Substitutions in a minibinder against OsmC

The target was osmotically inducible protein OsmC from Lactobacillales.

Target sequence: MTLHLNMATLGPEAVNDQGNNWPLNKETGFSPLNTFILAVAGCSAGVYRNILDNSKIDYIFHDVAIDYERSDENARPITAITITMYVSVAEENQGRAERATKMIHKYCPVVQSIDPNIQVTEKVVFQ

Starting binder: SAERRRARRLIRRIRRLIRRFERNGQYQDAATTRSLLRDGMNDPDSDPEFYELLADHTQGLLEKQ

Computed backbone of the complex, before any changes:
Amino acid sequence: MTLHLNMATLGPEAVNDQGNNWPLNKETGFSPLNTFILAVAGCSAGVYRNILDNSKIDYIFHDVAIDYERSDENARPITAITITMYVSVAEENQGRAERATKMIHKYCPVVQSIDPNIQVTEKVVFQ
Amino acid sequence: SAERRRARRLIRRIRRLIRRFERNGQYQDAATTRSLLRDGMNDPDSDPEFYELLADHTQGLLEKQ
């Protein structure tokens, strides 16, 4: 499978299968760094949802917040990513939903594909 | 105890599900499941809920074949 980027005036852009622009620049979309962060979080959240679905835990998924840290060396690579999933789950299921976060990283191909020295933390907050 | 008996039953179920992955030639899925099972068994604070989550998720992955 081959993906393509167009080199537009403000930077690289991809066009999805529906013809919509996906800019990889901060002026018209997300920078390459933030695009990478969003991909990590999107993968983790999708895995988490699948775990809850397969475990028959009813939920409402509200939001995913992503925080990251960067080195002060070289090109300032990412050193840590924290992914916080905001969900509503009945109190009797919250213990199980909390434990489910420990399974995410091994099922997430994006997390498994990045430098293992990047510290990735998945956690949940119940609303 | 009842809790330890439940955990042992769930671990046996997970091992059977891993063998189903292997019979299907899904060796990466088997390895991932085995790795998470090991994490649970090495964690002194683990309880049957972790094993149930793993078993249920593994069953779900097999059913999407």

All structures and binding changes here came from a structure prediction model and were not measured.

The first variant changed the binder's threonine 32 to glutamine, aspartate 39 to glutamine and leucine 53 to tyrosine. In silico it greatly underperformed the starting design, which remained the reference, the best design so far. Thr32 had rested on the target's Lys106 and Tyr107, Asp39 had formed a salt bridge with its Lys106, and Leu53 had lain against its Arg96, Arg99 and Ala100. The variant could not be placed reliably, and no single substitution could be blamed.

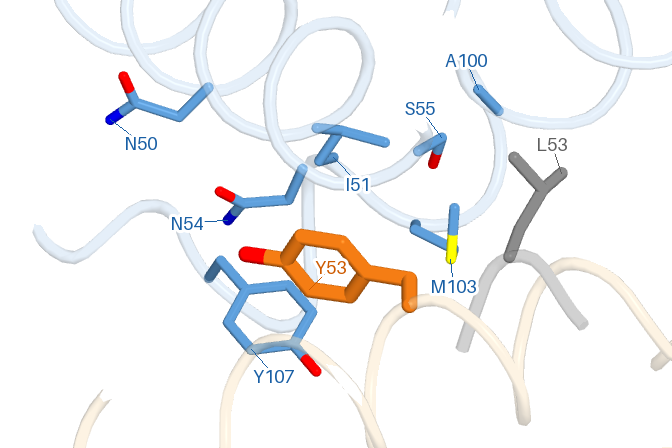
Leucine 53 to tyrosine, with the old side chain gray, the new one orange and target residues, including Ile51, Ala100 and Met103, blue. Each close-up shows one of several predicted models, with close polar atoms joined by dashes; the discussion ignores those that don't recur across predictions.

Changing leucine 54 to glutamate, in the binder's third helix, was expected to hurt binding severely. Leucine had packed against the target's Met103, which glutamate only grazed. A carboxylate was probably a poor neighbor for that nonpolar side chain, since shielding a charge from water is costly.

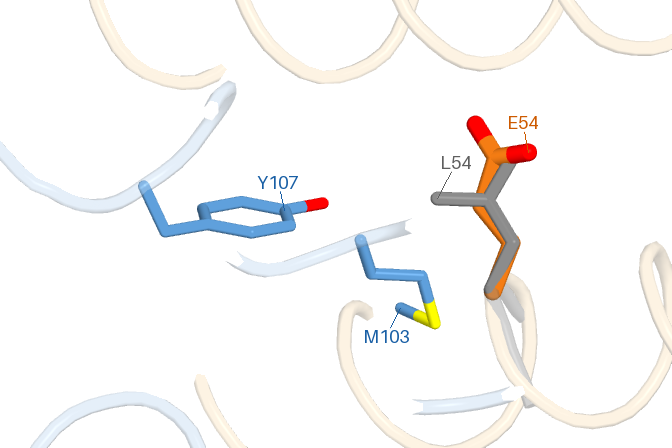
Leucine 54 to glutamate, with the target's Met103 and Tyr107.

A variant combining aspartate 47 to glutamate, glutamate 49 to asparagine and phenylalanine 50 to asparagine underperformed by a wide margin in silico. In the reference, the loop residue Asp47 and nearby Glu49 paired with the target's Arg99 and Arg96, respectively, while Phe50 touched its Met103. The substitutions may have disturbed both kinds of contact, but the predicted complex was too uncertain to tell.

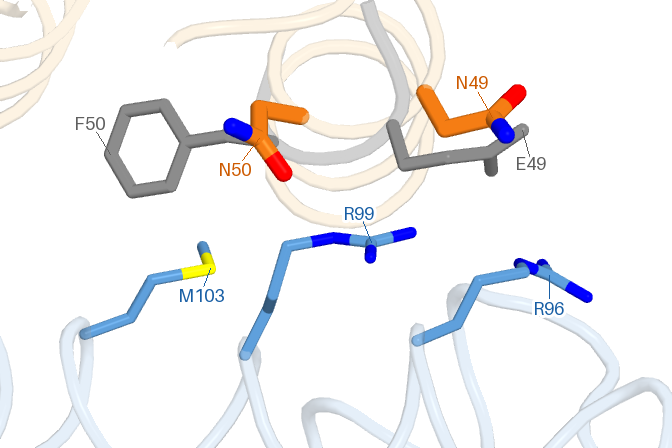
Glutamate 49 and phenylalanine 50 each to asparagine, with the target's Arg96, Arg99 and Met103.

On its own, glutamate 49 to glutamine was expected neither to help nor to hurt, and the reference stood. Glutamine still lay against the target's Arg96 and Arg99, trading a salt bridge with the former for a hydrogen bond to the latter. A negative charge here appeared dispensable.

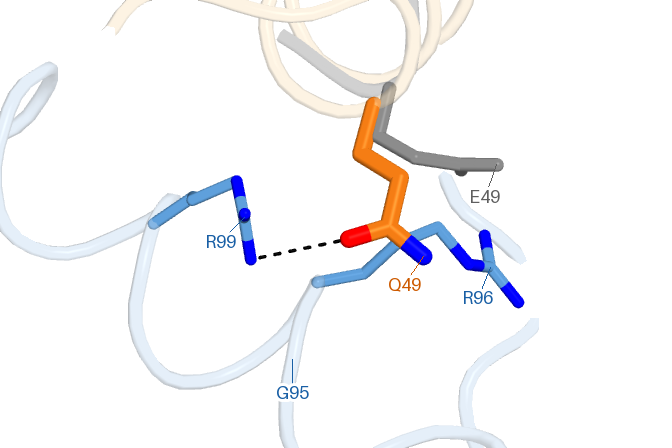
Glutamate 49 to glutamine, near the target's Gly95, Arg96 and Arg99.

Substituting aspartate 56 to leucine in the third helix left predicted binding about level. Aspartate had only brushed the target's Asn54 and Ser55, whereas leucine settled against Ser55. A small polar partner probably offered leucine little hydrophobic surface, and the substitution was not kept.

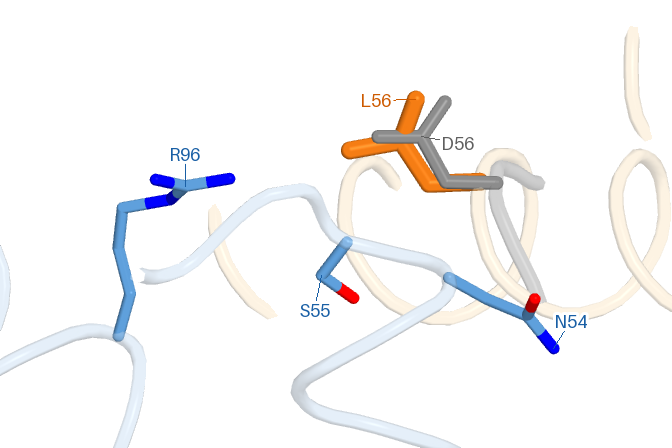
Aspartate 56 to leucine, with the target's Asn54, Ser55 and Arg96.

Together, serine 35 to glutamate, leucine 36 to phenylalanine and histidine 57 to alanine were expected to hurt badly. Ser35 had hydrogen-bonded to the target's Lys106, and Leu36 had sat among its Met103, Lys106 and Tyr107. His57 had reached the target's Asn50, Ile51, Asn54, Met103 and Tyr107, a span alanine could hardly cover. No dependable arrangement emerged, so the cause stayed unresolved.

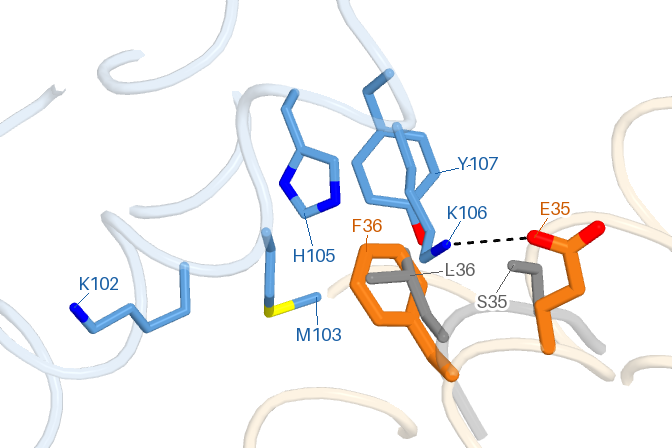
Leucine 36 to phenylalanine and serine 35 to glutamate, near the target's Met103, Lys106 and Tyr107.

The next variant carried serine 35 to threonine, leucine 36 to tyrosine and glutamate 49 to arginine, and it underperformed in silico. Tyr36 hydrogen-bonded to the target's backbone from Met103 to Lys106, but the target's Lys106 lost its hydrogen bond with binder position 35 and its salt bridge with Asp39. Arg49 also brought a positive charge close to the target's Arg99. These costs may have outweighed the new contacts.

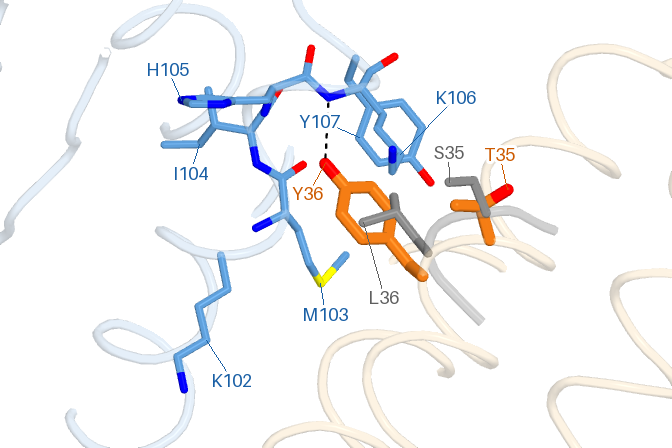
Leucine 36 to tyrosine and serine 35 to threonine, with the target's Lys102 through Tyr107.

With isoleucine 11 to arginine, aspartate 29 to glutamate and histidine 57 to phenylalanine, the binder outperformed the reference in silico and replaced it. Positions 11 and 29 made no lasting target contact before or after. Phe57 gave up histidine's hydrogen bond to the target's Asn54 but packed against that residue and Ile51, Met103 and Tyr107. A nonpolar ring plausibly suited this largely hydrophobic patch, though it was not tested alone. The binder's Glu49 also moved its salt bridge from the target's Arg96 to Arg99.

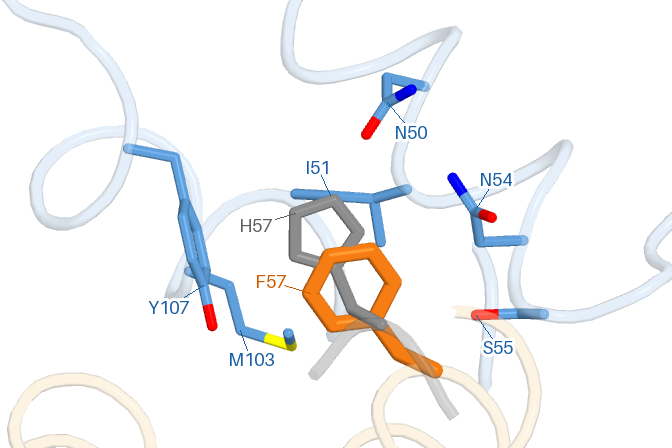
Histidine 57 to phenylalanine, among the target's Ile51, Asn54, Met103 and Tyr107.

On this new reference, leucine 53 to phenylalanine was expected to hurt greatly. The ring kept leucine's contacts with the target's Arg96, Arg99, Ala100 and Met103 and added Ile51 and Ser55. However, the binder's Glu49 lost its salt bridge, and its Glu52 came away from the target's Arg96. The extra bulk may have kept the helix from seating well.

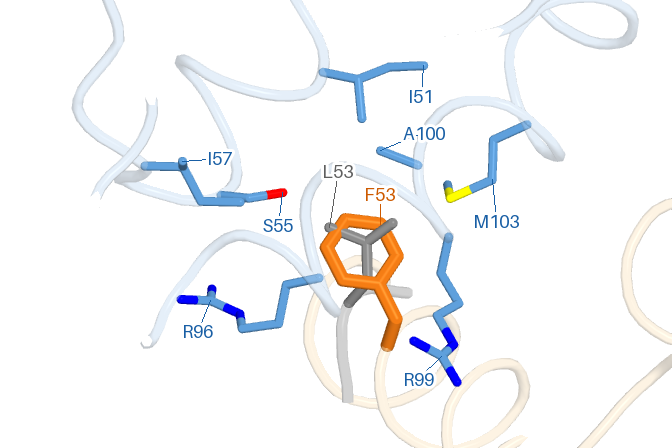
Leucine 53 to phenylalanine, among the target's Ile51, Ser55, Arg96, Arg99, Ala100 and Met103.

In the second helix, threonine 32 to isoleucine made no appreciable difference in silico and was not carried forward. Isoleucine stayed against the target's Tyr107 but lost threonine's contact with Lys106, suggesting that this particular contact mattered little.

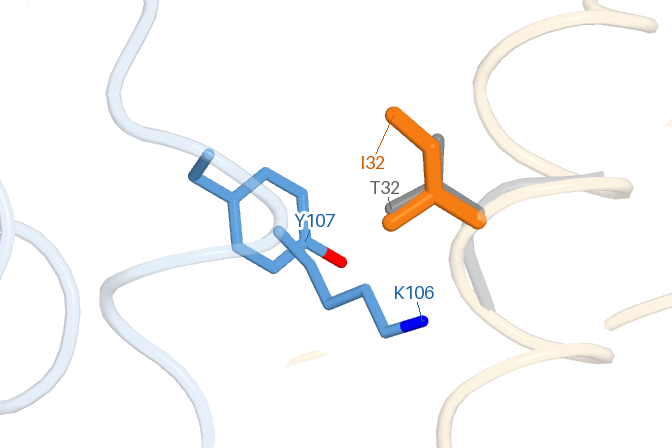
Threonine 32 to isoleucine, beside the target's Lys106 and Tyr107.

The combination of leucine 36 to tyrosine, aspartate 39 to glutamate and phenylalanine 57 to methionine was expected to hurt. Tyr36 again bonded to the target's backbone, and again the salt bridge to the target's Lys106 disappeared, although Glu39 kept the negative charge. Met57 covered much the same patch as phenylalanine, and the binder's Glu49 lost its pairing with the target's Arg99. The missing salt bridges or the missing ring could have been responsible.

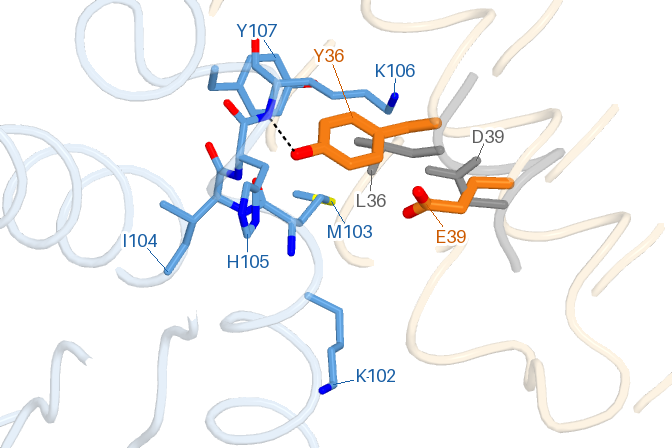
Leucine 36 to tyrosine and aspartate 39 to glutamate, with the target's Lys102 through Tyr107.

A variant with only leucine 53 to valine outperformed in silico and became the reference. Valine kept contact with the target's Arg96, Arg99 and Ala100 but no longer reached Met103, while the binder's Glu49 gained a hydrogen bond to the backbone of the target's Arg96. Taken with the phenylalanine result, this suggested a tight site that a compact side chain fitted more comfortably.

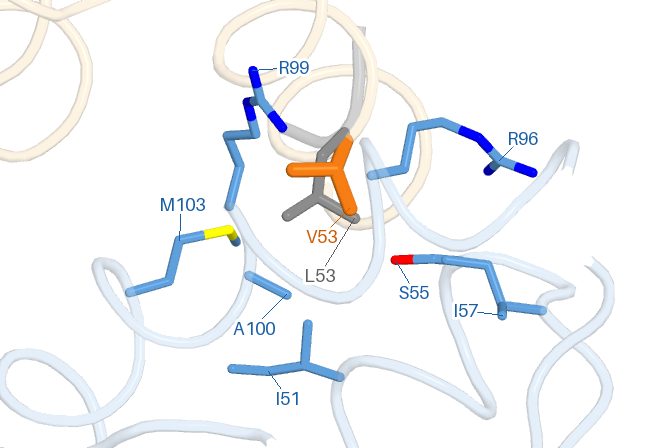
Leucine 53 to valine, among the target's Arg96, Arg99, Ala100 and Met103.

Near the binder's C terminus, glutamate 63 to phenylalanine was expected to hurt. Glutamate had formed a salt bridge with the target's Lys56, whereas phenylalanine found no stable partner on the target. Exchanging a paired charge for a presumably exposed hydrophobic ring was the likely cost.

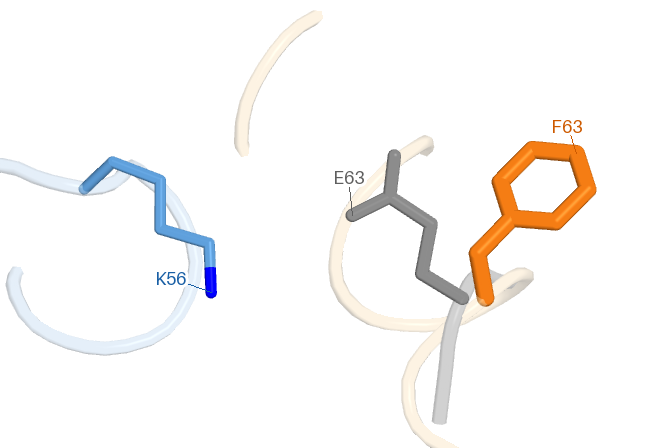
Glutamate 63 to phenylalanine, with the target's Lys56.

Changing lysine 64 to arginine roughly matched the reference in silico and was not adopted. Lysine had leaned on and hydrogen-bonded to the target's Asn54, which arginine scarcely reached. That contact at the end of the helix seemed to contribute little.

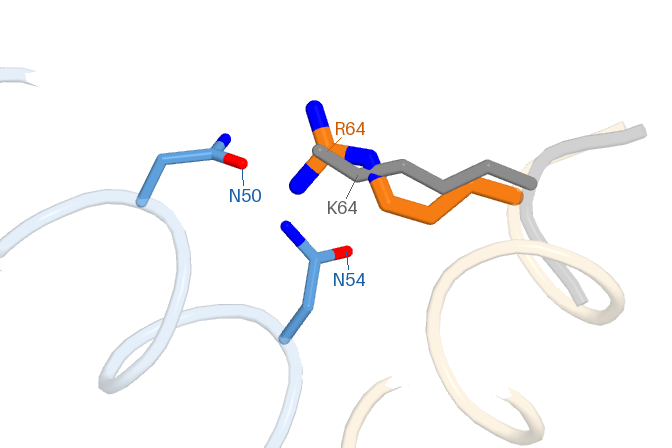
Lysine 64 to arginine, near the target's Asn50 and Asn54.

Leucine 36 to phenylalanine, phenylalanine 50 to serine and phenylalanine 57 to tyrosine came together in a variant that underperformed sharply in silico. Phe36 and Tyr57 kept their predecessors' partners, but Ser50 all but lost contact with the target's Arg99, and Val53 shifted from the target's Ala100 to Met103. Lost packing at position 50, crowding at 36 or a poorly accommodated hydroxyl at 57 could each have contributed.

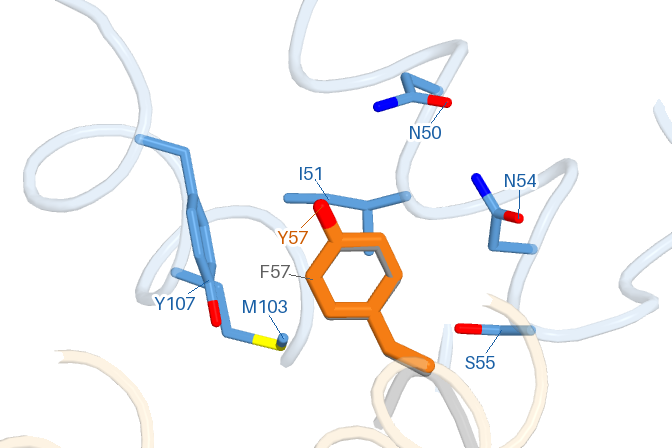
Phenylalanine 57 to tyrosine, among the target's Ile51, Asn54, Met103 and Tyr107.

As a set, threonine 33 to isoleucine, glutamate 52 to glutamine and glutamate 63 to aspartate were expected to help, and all three entered the reference. Position 33 still only skimmed the target's Tyr107, Gln52 stayed against its Arg96, and Asp63 lost the salt bridge to its Lys56, which was evidently not essential. These contacts did not explain the gain, though a new hydrogen bond from the binder's Glu29 to the target's Tyr107 may have played a part.

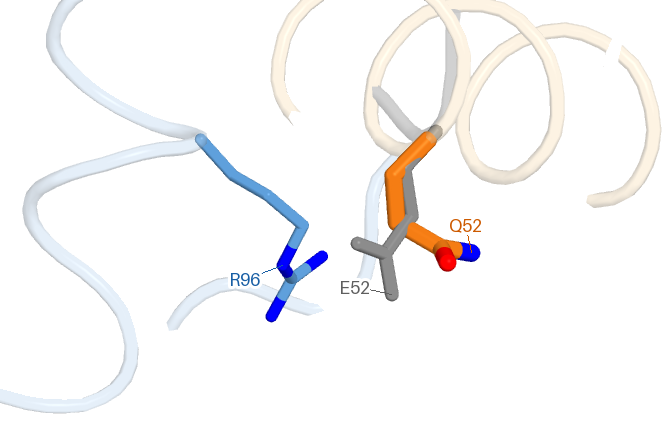
Glutamate 52 to glutamine, beside the target's Arg96.

Another variant introduced glutamate 49 to serine, leucine 54 to phenylalanine and aspartate 56 to asparagine. It underperformed heavily in silico. Ser49 largely withdrew from the target's Gly95 and Arg99, and Asn56 lacked the salt bridge that aspartate now made with the target's Arg96. Phe54 pressed on the target's Met103, which leucine by then hardly touched, and Glu29 lost its hydrogen bond. New contacts, including a salt bridge from the binder's Asp43 to the target's Lys102, apparently did not compensate.

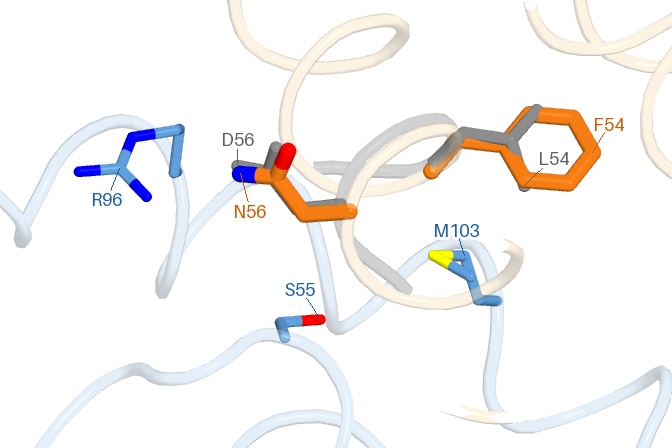
Aspartate 56 to asparagine and leucine 54 to phenylalanine, with the target's Ser55, Arg96 and Met103.

Glutamate 49 to proline was expected to have little effect, and the reference was retained. Proline rested on the target's Gly95 and Arg99 just as glutamate had. It usually disrupts helices, but was probably tolerated because this position lay near the start of one, where the backbone amide need not donate a helical hydrogen bond.

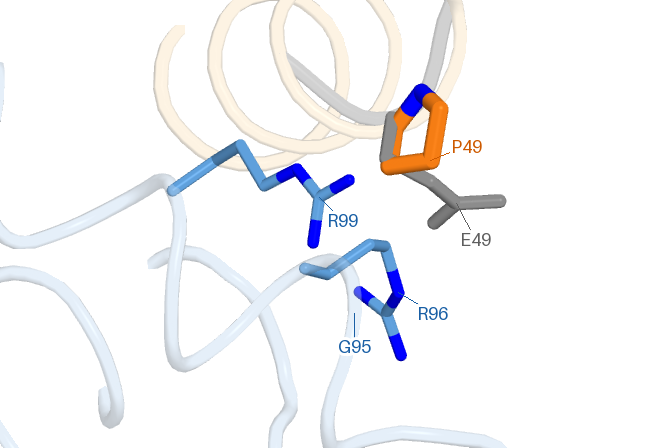
Glutamate 49 to proline, near the target's Gly95, Arg96 and Arg99.

A variant with glutamate 29 to leucine, glutamate 49 to glutamine and leucine 61 to glutamate strongly underperformed in silico. Leu29 could not keep the hydrogen bond to the target's Tyr107, while Gln49 and Glu61 gained hydrogen bonds to its Arg99 and Asn54, respectively. Because Gln49 alone had been neutral in the starting design, the substitutions at 29 and 61 were the likelier causes.

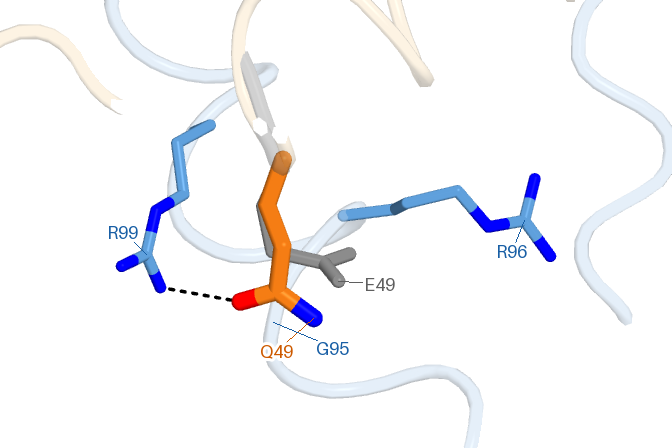
Glutamate 49 to glutamine, with the target's Gly95, Arg96 and Arg99.

The best design overall carried Arg11, Glu29, Ile33, Gln52, Val53, Phe57 and Asp63. It far outperformed the starting binder in silico, and its interface was predicted with confidence.

Final binder: SAERRRARRLRRRIRRLIRRFERNGQYQEAATIRSLLRDGMNDPDSDPEFYQVLADFTQGLLDKQ

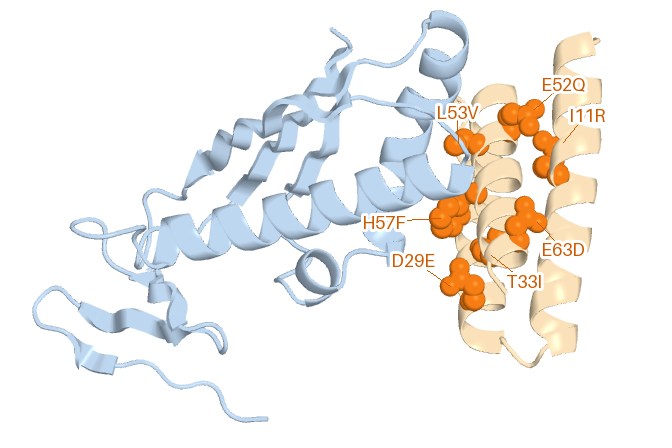
The whole final complex, with the target pale blue, the binder pale orange and side chains that differ from the start as orange spheres.

The predictions favored a hydrophobic center built from the binder's second and third helices. Phe57 covered the target's Ile51, Met103 and Tyr107, Leu36 met its Met103, Lys106 and Tyr107, and Val53 fitted against its Arg96, Arg99 and Ala100. The clearest evidence came from single substitutions, which favored a small nonpolar side chain at binder position 53 and leucine over glutamate at 54. Support for Leu36, Phe50 and Phe57 came only from combined substitutions.

Around that center, the predictions favored acidic and polar partners for the target's basic residues: the binder's Ser35 and Asp39 for Lys106, its Asp47 for Arg99 and its Asp56 for Arg96. Binder Glu29 added a hydrogen bond to the target's Tyr107. Not every peripheral contact was needed, since binder positions 32, 49, 56 and 64 each tolerated a substitution. The predictions argued against a bulky ring at 53, a negative charge at 54 and phenylalanine at 63, and less directly against aromatic residues at 36, small polar ones at 50 and a positive charge at 49.